# Nanobody mutations against a DUF3842 protein

An arginine on a target helix marks this site, offering both a positive charge and a long side chain to lie against. The target is a DUF3842 domain-containing protein from Bacillota, possibly one domain of it.

Target sequence: MSILVVDGMGGGLGAQIIMQTRNLMPEREIIAAGTNSTATTNMVKAGATKGATGVNAIKVCLRNAECIIGPLGIILADAMLGEITPEIACLIGSATMPKVLVPVSHKDIDIIGLQENLTMSDLIKKAVKKVKEKVEKS

Starting nanobody: QVQLVESGGGLVQAEGSLRLSCLVSGDTDGFYNMGWYRQAPGKQREFVARIFADGNTAYADSVRGRFTISKDNSKKTLYLQMGSLQPEDTAVYYCRLYSLSGYWGQGTQVTVSS

The two are predicted to dock like this:
Amino acid sequence: MSILVVDGMGGGLGAQIIMQTRNLMPEREIIAAGTNSTATTNMVKAGATKGATGVNAIKVCLRNAECIIGPLGIILADAMLGEITPEIACLIGSATMPKVLVPVSHKDIDIIGLQENLTMSDLIKKAVKKVKEKVEKS
Amino acid sequence: QVQLVESGGGLVQAEGSLRLSCLVSGDTDGFYNMGWYRQAPGKQREFVARIFADGNTAYADSVRGRFTISKDNSKKTLYLQMGSLQPEDTAVYYCRLYSLSGYWGQGTQVTVSS
Repeated sequence: MSILVVDGMGGGLGAQIIMQTRNLMPEREIIAAGTNSTATTNMVKAGATKGATGVNAIKVCLRNAECIIGPLGIILADAMLGEITPEIACLIGSATMPKVLVPVSHKDIDIIGLQENLTMSDLIKKAVKKVKEKVEKS
Repeated sequence: QVQLVESGGGLVQAEGSLRLSCLVSGDTDGFYNMGWYRQAPGKQREFVARIFADGNTAYADSVRGRFTISKDNSKKTLYLQMGSLQPEDTAVYYCRLYSLSGYWGQGTQVTVSS
């Protein structure tokens, strides 16, 4: 069983997530699934234990994921300049394991309940703590 | 093609020390993150220690304070210094390169006699 990190574009947010996850849970298997090879490579470089690219890789990696973490856009069709296809968004959004999503700024999306003075680092820290809570429950 | 070759295993008495080496050869996508795992007879392979590209390290609770992971980037070699060895440390020890594919060595036997 693994923690699945999904990201696209440059993989920057995914890499930050992985660095905090590996520090908090260093013995855990972390699988990086990128929508493109640059994102995947950067996430593995940041500390993921393995990585794979593309929609079918995401589909396969979901089978053994105990928790999914990534930017909110991974469940939004056509997000990340189209790198999040409708199929990817559906696969992740309909998966039955816990999902922890980091809200990134979107011009046309308002998320009620966010504290306006939280940094991206603060949000990632909170998200990774939530992942730890989810994976430590049997 | 990437190969990982462990060495330094052997038979040692309890409270003894061993130093494992893992030589990485071939064209890697960087010599970034590496780890040691072990597998005792009849048990699943378990995490022992990990070293990251930025130099940070992590250890399994069972070996913390007794084992030290390090690497030499110029020699492409990963090390595991094992001290205060106990019979429970008896296992085949594997090195791992964390990459897209994930590479494993063939393993080296460590046997700790009481």

All structures and binding effects here are model predictions, not experimental findings. Numbering runs sequentially along each chain rather than by an antibody scheme.

At the start, the nanobody's CDR2 faces target Arg22 and Pro26, CDR1 meets the helix carrying Val44 and Lys45, and CDR3 reaches Glu29, Val44 and Thr49. Each trial mutates the running best, initially this design, and is compared with it.

## Trial 1: N56T

Binder Asn56, in CDR2, only grazes target Arg22 and Asn23. N56T comes out ahead in the prediction and is kept. Threonine grazes the same pair, so the contacts do not explain the gain.

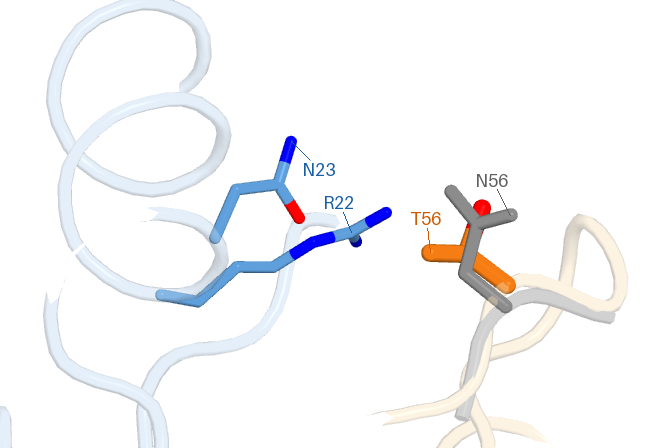
N56T beside target Arg22 and Asn23, with the old side chain gray, the new one orange and target residues blue. Only one of the repeated predictions is pictured each time, with dashes for its possible hydrogen bonds; the text follows the consensus of the predictions, so the two can differ.

## Trial 2: Y32T and F52V

Binder Tyr32 in CDR1 rests against target Lys45, and Phe52 in CDR2 against Arg22 and Gly47. The pair is predicted to weaken binding greatly and is dropped. No reliable pose emerges. Two rings give way to short branched side chains, and either loss could be responsible.

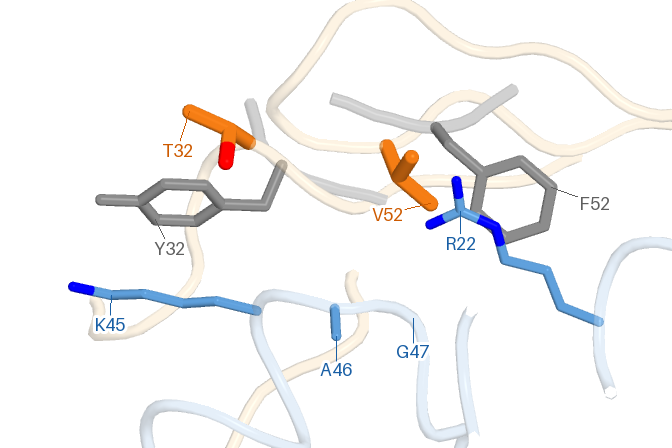
F52V and Y32T with target Arg22, Lys45, Ala46 and Gly47.

## Trial 3: L100F

Binder Leu100, in CDR3, contacts target Val44 and Gly51. With L100F the modelled interface improves, and the mutation joins the running best. Phenylalanine covers Thr40, Thr41 and Val44, and its backbone hydrogen-bonds to that of Gly51. The broad ring probably suits the methyl groups on this helix face.

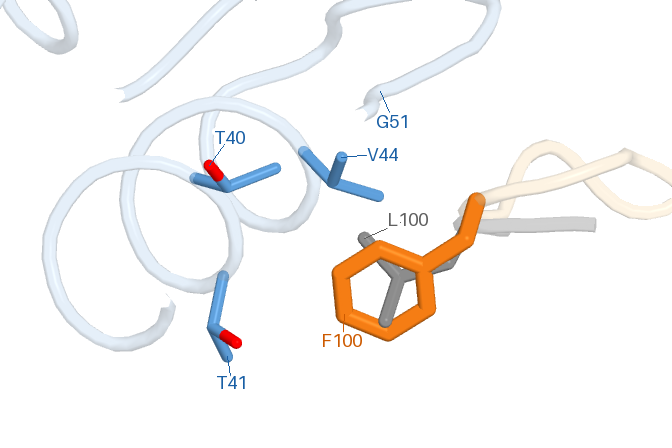
L100F with target Thr40, Thr41, Val44 and Gly51.

## Trial 4: Y98W

Binder Tyr98, in CDR3, lies against target Thr49. Y98W comes out far behind in the prediction and is discarded. The model cannot place the nanobody with confidence, perhaps because the fused rings are too wide here.

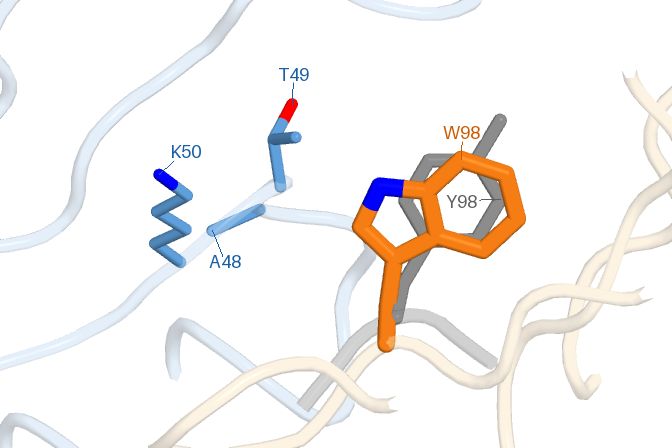
Y98W near target Ala48, Thr49 and Lys50.

## Trial 5: Y32R and S99T

Binder Tyr32 leans on target Lys45, while Ser99 in CDR3 brushes Val44, Thr49, Lys50 and Gly51. The modelled interface deteriorates sharply, and neither mutation is kept. Arg32 finds no lasting partner, and Thr99 keeps the same faint contacts. Repulsion between Arg32 and Lys45 is plausible, but the mutations are not tested separately.

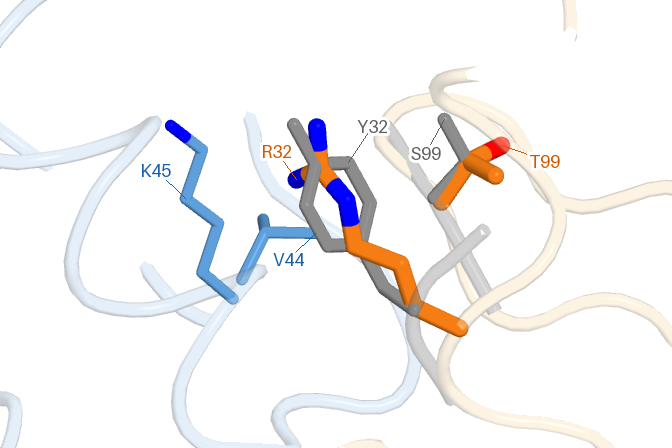
S99T and Y32R near target Val44 and Lys45.

## Trial 6: A58F

Binder Ala58, in CDR2, sits against target Pro26. A58F is predicted to weaken binding, so alanine stays. The ring reaches Asn23 as well as Pro26, but its bulk may hinder the close approach of CDR2.

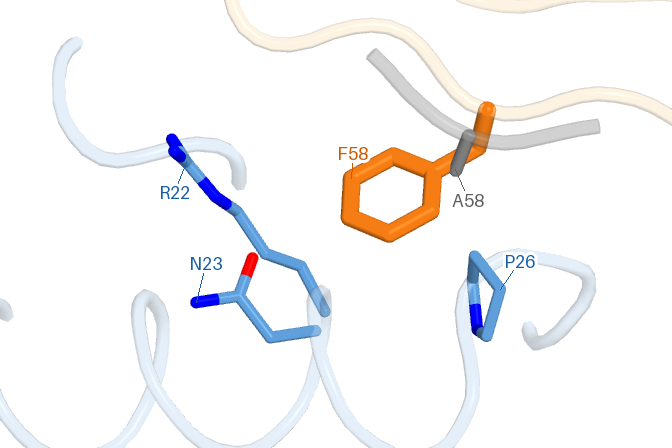
A58F with target Arg22, Asn23 and Pro26.

## Trial 7: F52W and Y98H

Binder Phe52 contacts target Arg22 and Gly47, and Tyr98 contacts Thr49. Predicted binding is essentially unchanged, and the running best stands. Trp52 lies against Arg22 and Pro26, while His98 still meets Thr49. Both rings seem tolerated, although opposite effects could be cancelling.

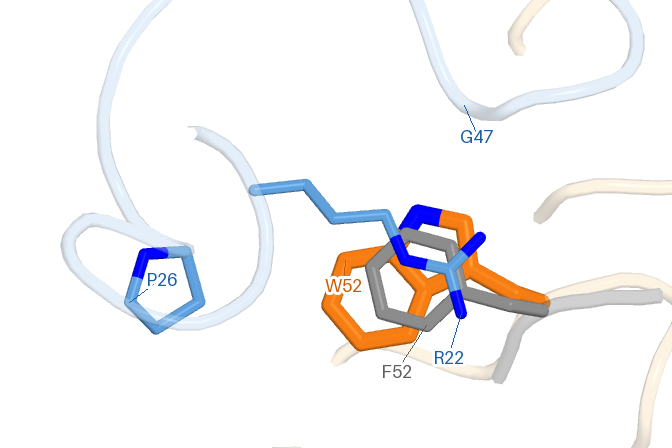
F52W with target Arg22, Pro26 and Gly47.

## Trial 8: F52S and R96Y

Binder Phe52 rests against target Arg22 and Gly47. Arg96, in CDR3, forms a salt bridge with Glu29 and lies near the like-charged Lys50. The double mutant falls far behind in the prediction and is set aside. Its placement is uncertain. Losing the salt bridge, the ring at 52, or both could account for this.

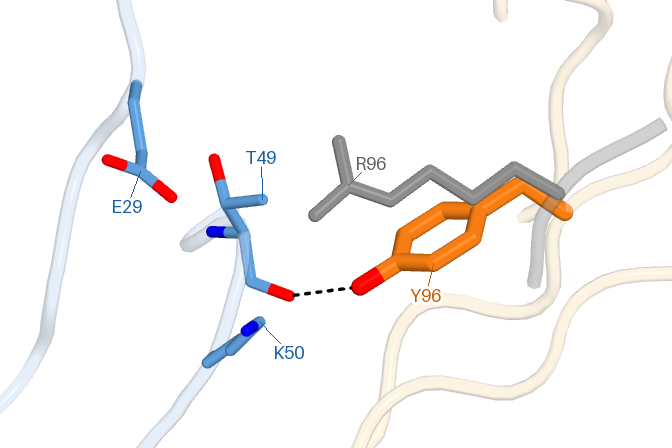
R96Y near target Glu29, Thr49 and Lys50.

## Trial 9: D54Y

Binder Asp54, in CDR2, forms a salt bridge with target Arg22. A large loss of binding is predicted for D54Y, which is not retained. No dependable pose is found. Tyrosine is neutral and bulkier, so the lost charge pairing is a likely cause.

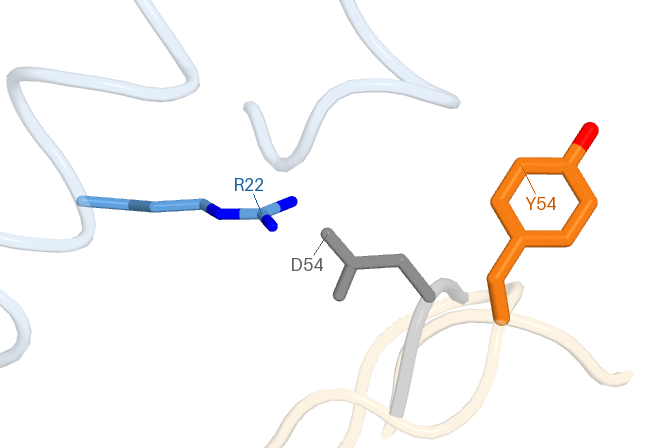
D54Y beside target Arg22.

## Trial 10: F52D and Y59I

Binder Phe52 touches target Arg22 and Gly47, whereas Tyr59 in CDR2 has no regular target contact. Together the mutations are predicted to strengthen binding greatly, and both are carried forward.

Asp52 lies against Arg22 and adds a second salt bridge to it, while Ile59 stays off the target. Elsewhere, binder Phe31 gains contact with Val44 and Lys45, Tyr32 leaves Lys45, and binder Arg50 comes close to Arg22. The new carboxylate may bridge the two arginines, but Ile59 could also contribute indirectly.

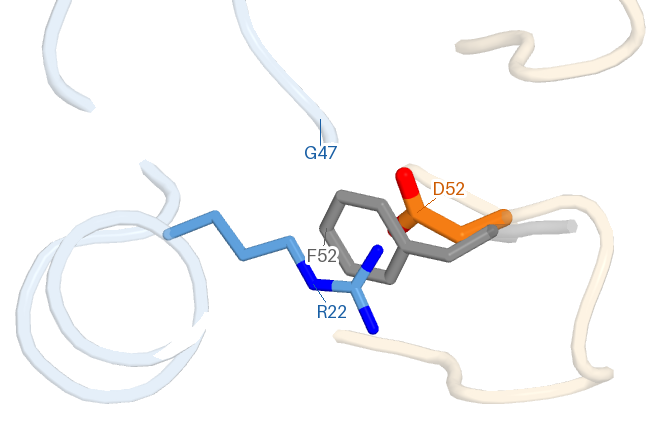
F52D with target Arg22 and Gly47.

## Trial 11: A58G

Binder Ala58 still rests against target Pro26. The modelled interface improves with A58G, which enters the running best. Glycine only skims Pro26. Removing the methyl group may let CDR2 settle closer or give its backbone useful freedom.

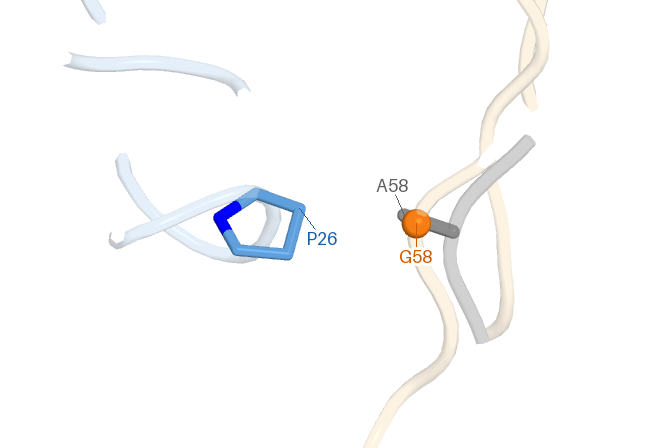
A58G beside target Pro26.

## Trial 12: D52F and F100R

Binder Asp52 pairs with target Arg22, and Phe100 covers Thr40, Thr41, Val44 and Gly51. This variant comes out far behind in the prediction and is dropped.

Phe52 returns to Arg22 and Gly47 without a salt bridge. Arg100 touches Thr40 and hydrogen-bonds to Ser37, but lacks the Gly51 backbone bond. Binder Phe31 also loses Val44, and Arg96 its bond to Thr49. The new polar contact apparently cannot offset these combined losses.

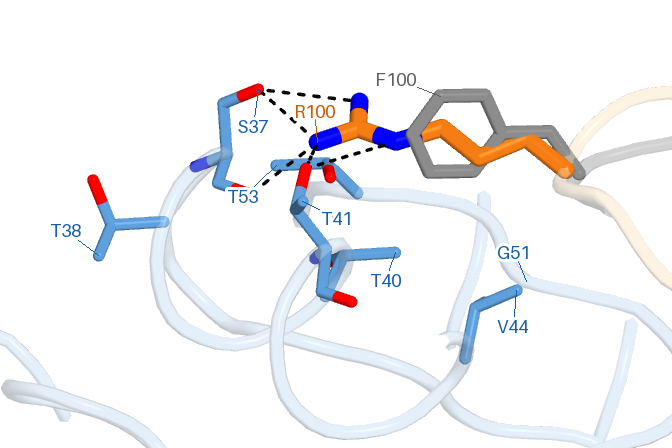
F100R with target residues including Ser37, Thr40, Val44 and Gly51.

## Trial 13: G58Q

Binder Gly58 makes only glancing contact with target Pro26. G58Q is predicted to weaken binding severely, so glycine remains. The model gives no trustworthy pose. Crowding is plausible, though size alone cannot explain why phenylalanine did less harm in an earlier background.

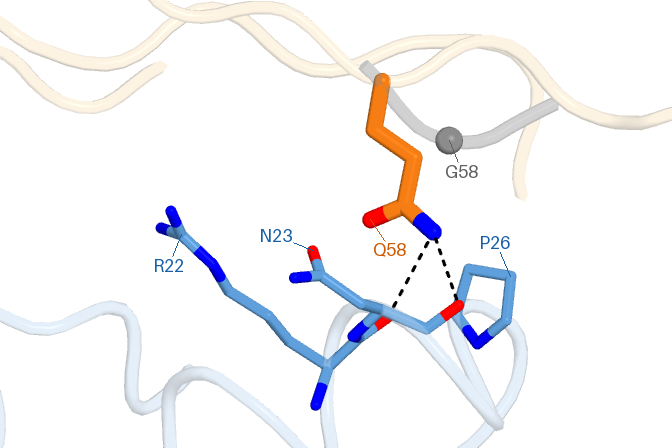
G58Q near target Arg22, Asn23 and Pro26.

## Trial 14: F100L

Binder Phe100 spans target Thr40, Thr41 and Val44 and bonds to the Gly51 backbone. On reverting to leucine, the modelled interface deteriorates sharply, and phenylalanine stays. Leu100 reaches only Val44 and Gly51, without the hydrogen bond. This single mutation agrees with trial 3, suggesting that the ring's wider coverage matters.

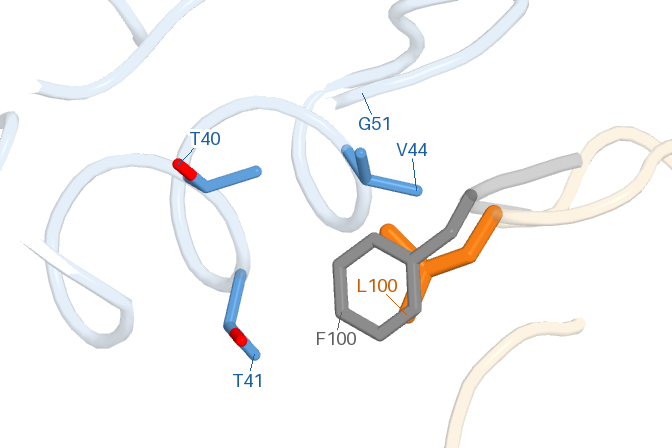
F100L with target Thr40, Thr41, Val44 and Gly51.

## Trial 15: R50W and D54S

Binder Arg50, in CDR2, lies against target Arg22 and Pro26 and hydrogen-bonds to the Gly47 backbone. Asp54 pairs with Arg22. Predicted binding weakens greatly, and both mutations are discarded. The complex has no convincing pose. Two polar anchors are replaced at once, so the blame cannot be divided.

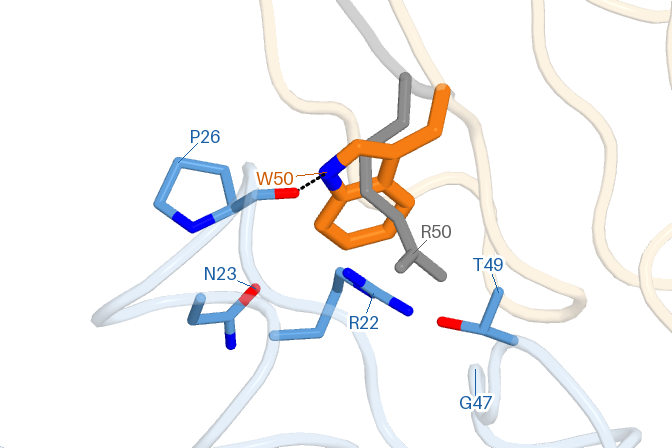
R50W near target Arg22, Asn23, Pro26, Gly47 and Thr49.

## Trial 16: R50N

Binder Arg50 reaches the target's Gly47 backbone and touches Pro26 and the like-charged Arg22. R50N lands far behind in the prediction and is not kept. Again the placement is unreliable. Asparagine removes the possible repulsion, but is probably too short for these contacts and cannot balance the binder's nearby aspartates.

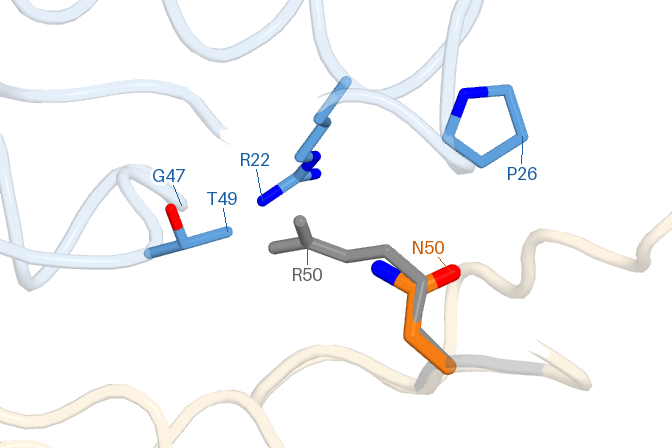
R50N laid onto the earlier design's pose, with target Arg22, Pro26, Gly47 and Thr49.

## Trial 17: F31I and F100L

Binder Phe31, in CDR1, contacts target Thr41, Val44 and Lys45, while Phe100 covers Thr40, Thr41, Val44 and Gly51. The pair is predicted to weaken binding and is dropped.

Ile31 keeps only Lys45, Leu100 keeps only Gly51 with its backbone bond, and binder Arg96 loses its bond to Thr49. Reduced helix coverage is a likely cause. The setback is smaller than with F100L alone, however, so Ile31 is not shown to be harmful.

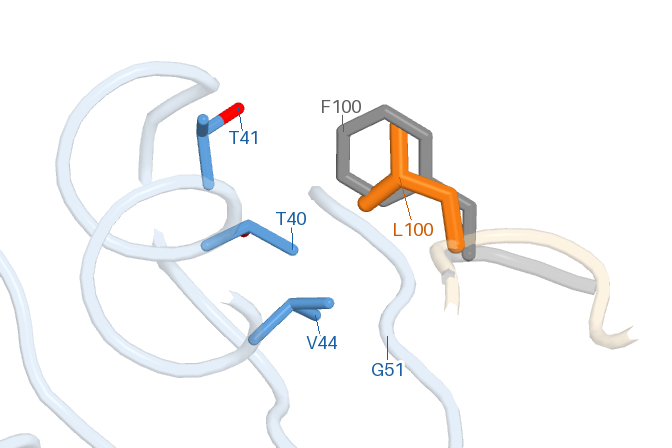
F100L with target Thr40, Thr41, Val44 and Gly51.

## Trial 18: D52Y and F100E

Binder Asp52 holds its salt bridge to target Arg22, and Phe100 lies across the helix and Gly51. The modelled interface deteriorates greatly, leaving the running best unchanged.

Tyr52 touches Arg22 and Gly47, Glu100 reaches only Thr40 and Gly51, and binder Phe31 loses Val44 and Lys45. Hydrogen bonds gained by binder Tyr37, Arg50 and Thr56 seemingly cannot repay the lost charge pair and nonpolar contact.

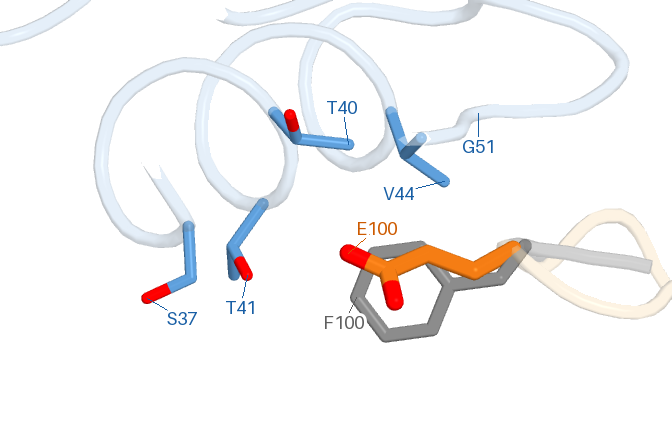
F100E with target Ser37, Thr40, Thr41, Val44 and Gly51.

## The overall best

The best design comes from trial 11 and carries F52D, N56T, A58G, Y59I and L100F. It comes out far ahead of the start in the prediction, with a confidently modelled interface.

Final nanobody: QVQLVESGGGLVQAEGSLRLSCLVSGDTDGFYNMGWYRQAPGKQREFVARIDADGTTGIADSVRGRFTISKDNSKKTLYLQMGSLQPEDTAVYYCRLYSFSGYWGQGTQVTVSS

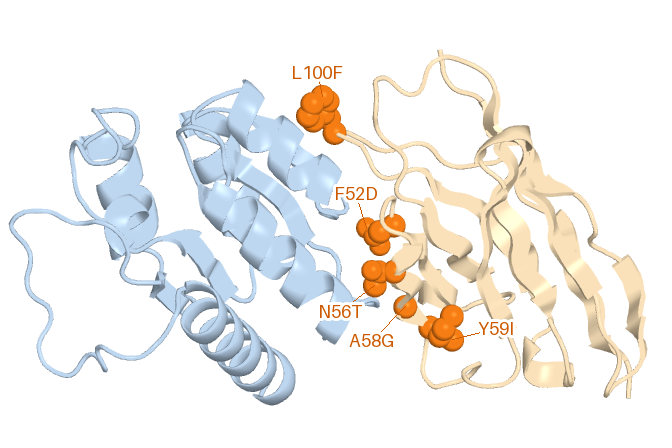
The final complex, target pale blue and binder pale orange, with side chains that differ from the start as orange spheres.

## What this target wants

The predictions favor acidic side chains around target Arg22: binder Asp54 and probably Asp52, whose benefit is never isolated. They also favor the long Arg50 reaching the Gly47 backbone, despite the like charge nearby.

Across target Thr40, Thr41 and Val44, they favor phenylalanine at binder position 100 over leucine, and variants with a charge there fare poorly, though each has a second mutation. Binder Phe31 shares this helix, and Asn33 hydrogen-bonds to its backbone. Binder Arg96 supplies the positive partner for Glu29, and Tyr98 a single ring against Thr49.

Opposite target Pro26, glycine does best at binder position 58, and threonine is preferred to asparagine at nearby 56. The predictions argue against larger side chains at 58, tryptophan at 98, tyrosine at 54 and shortening Arg50 to asparagine.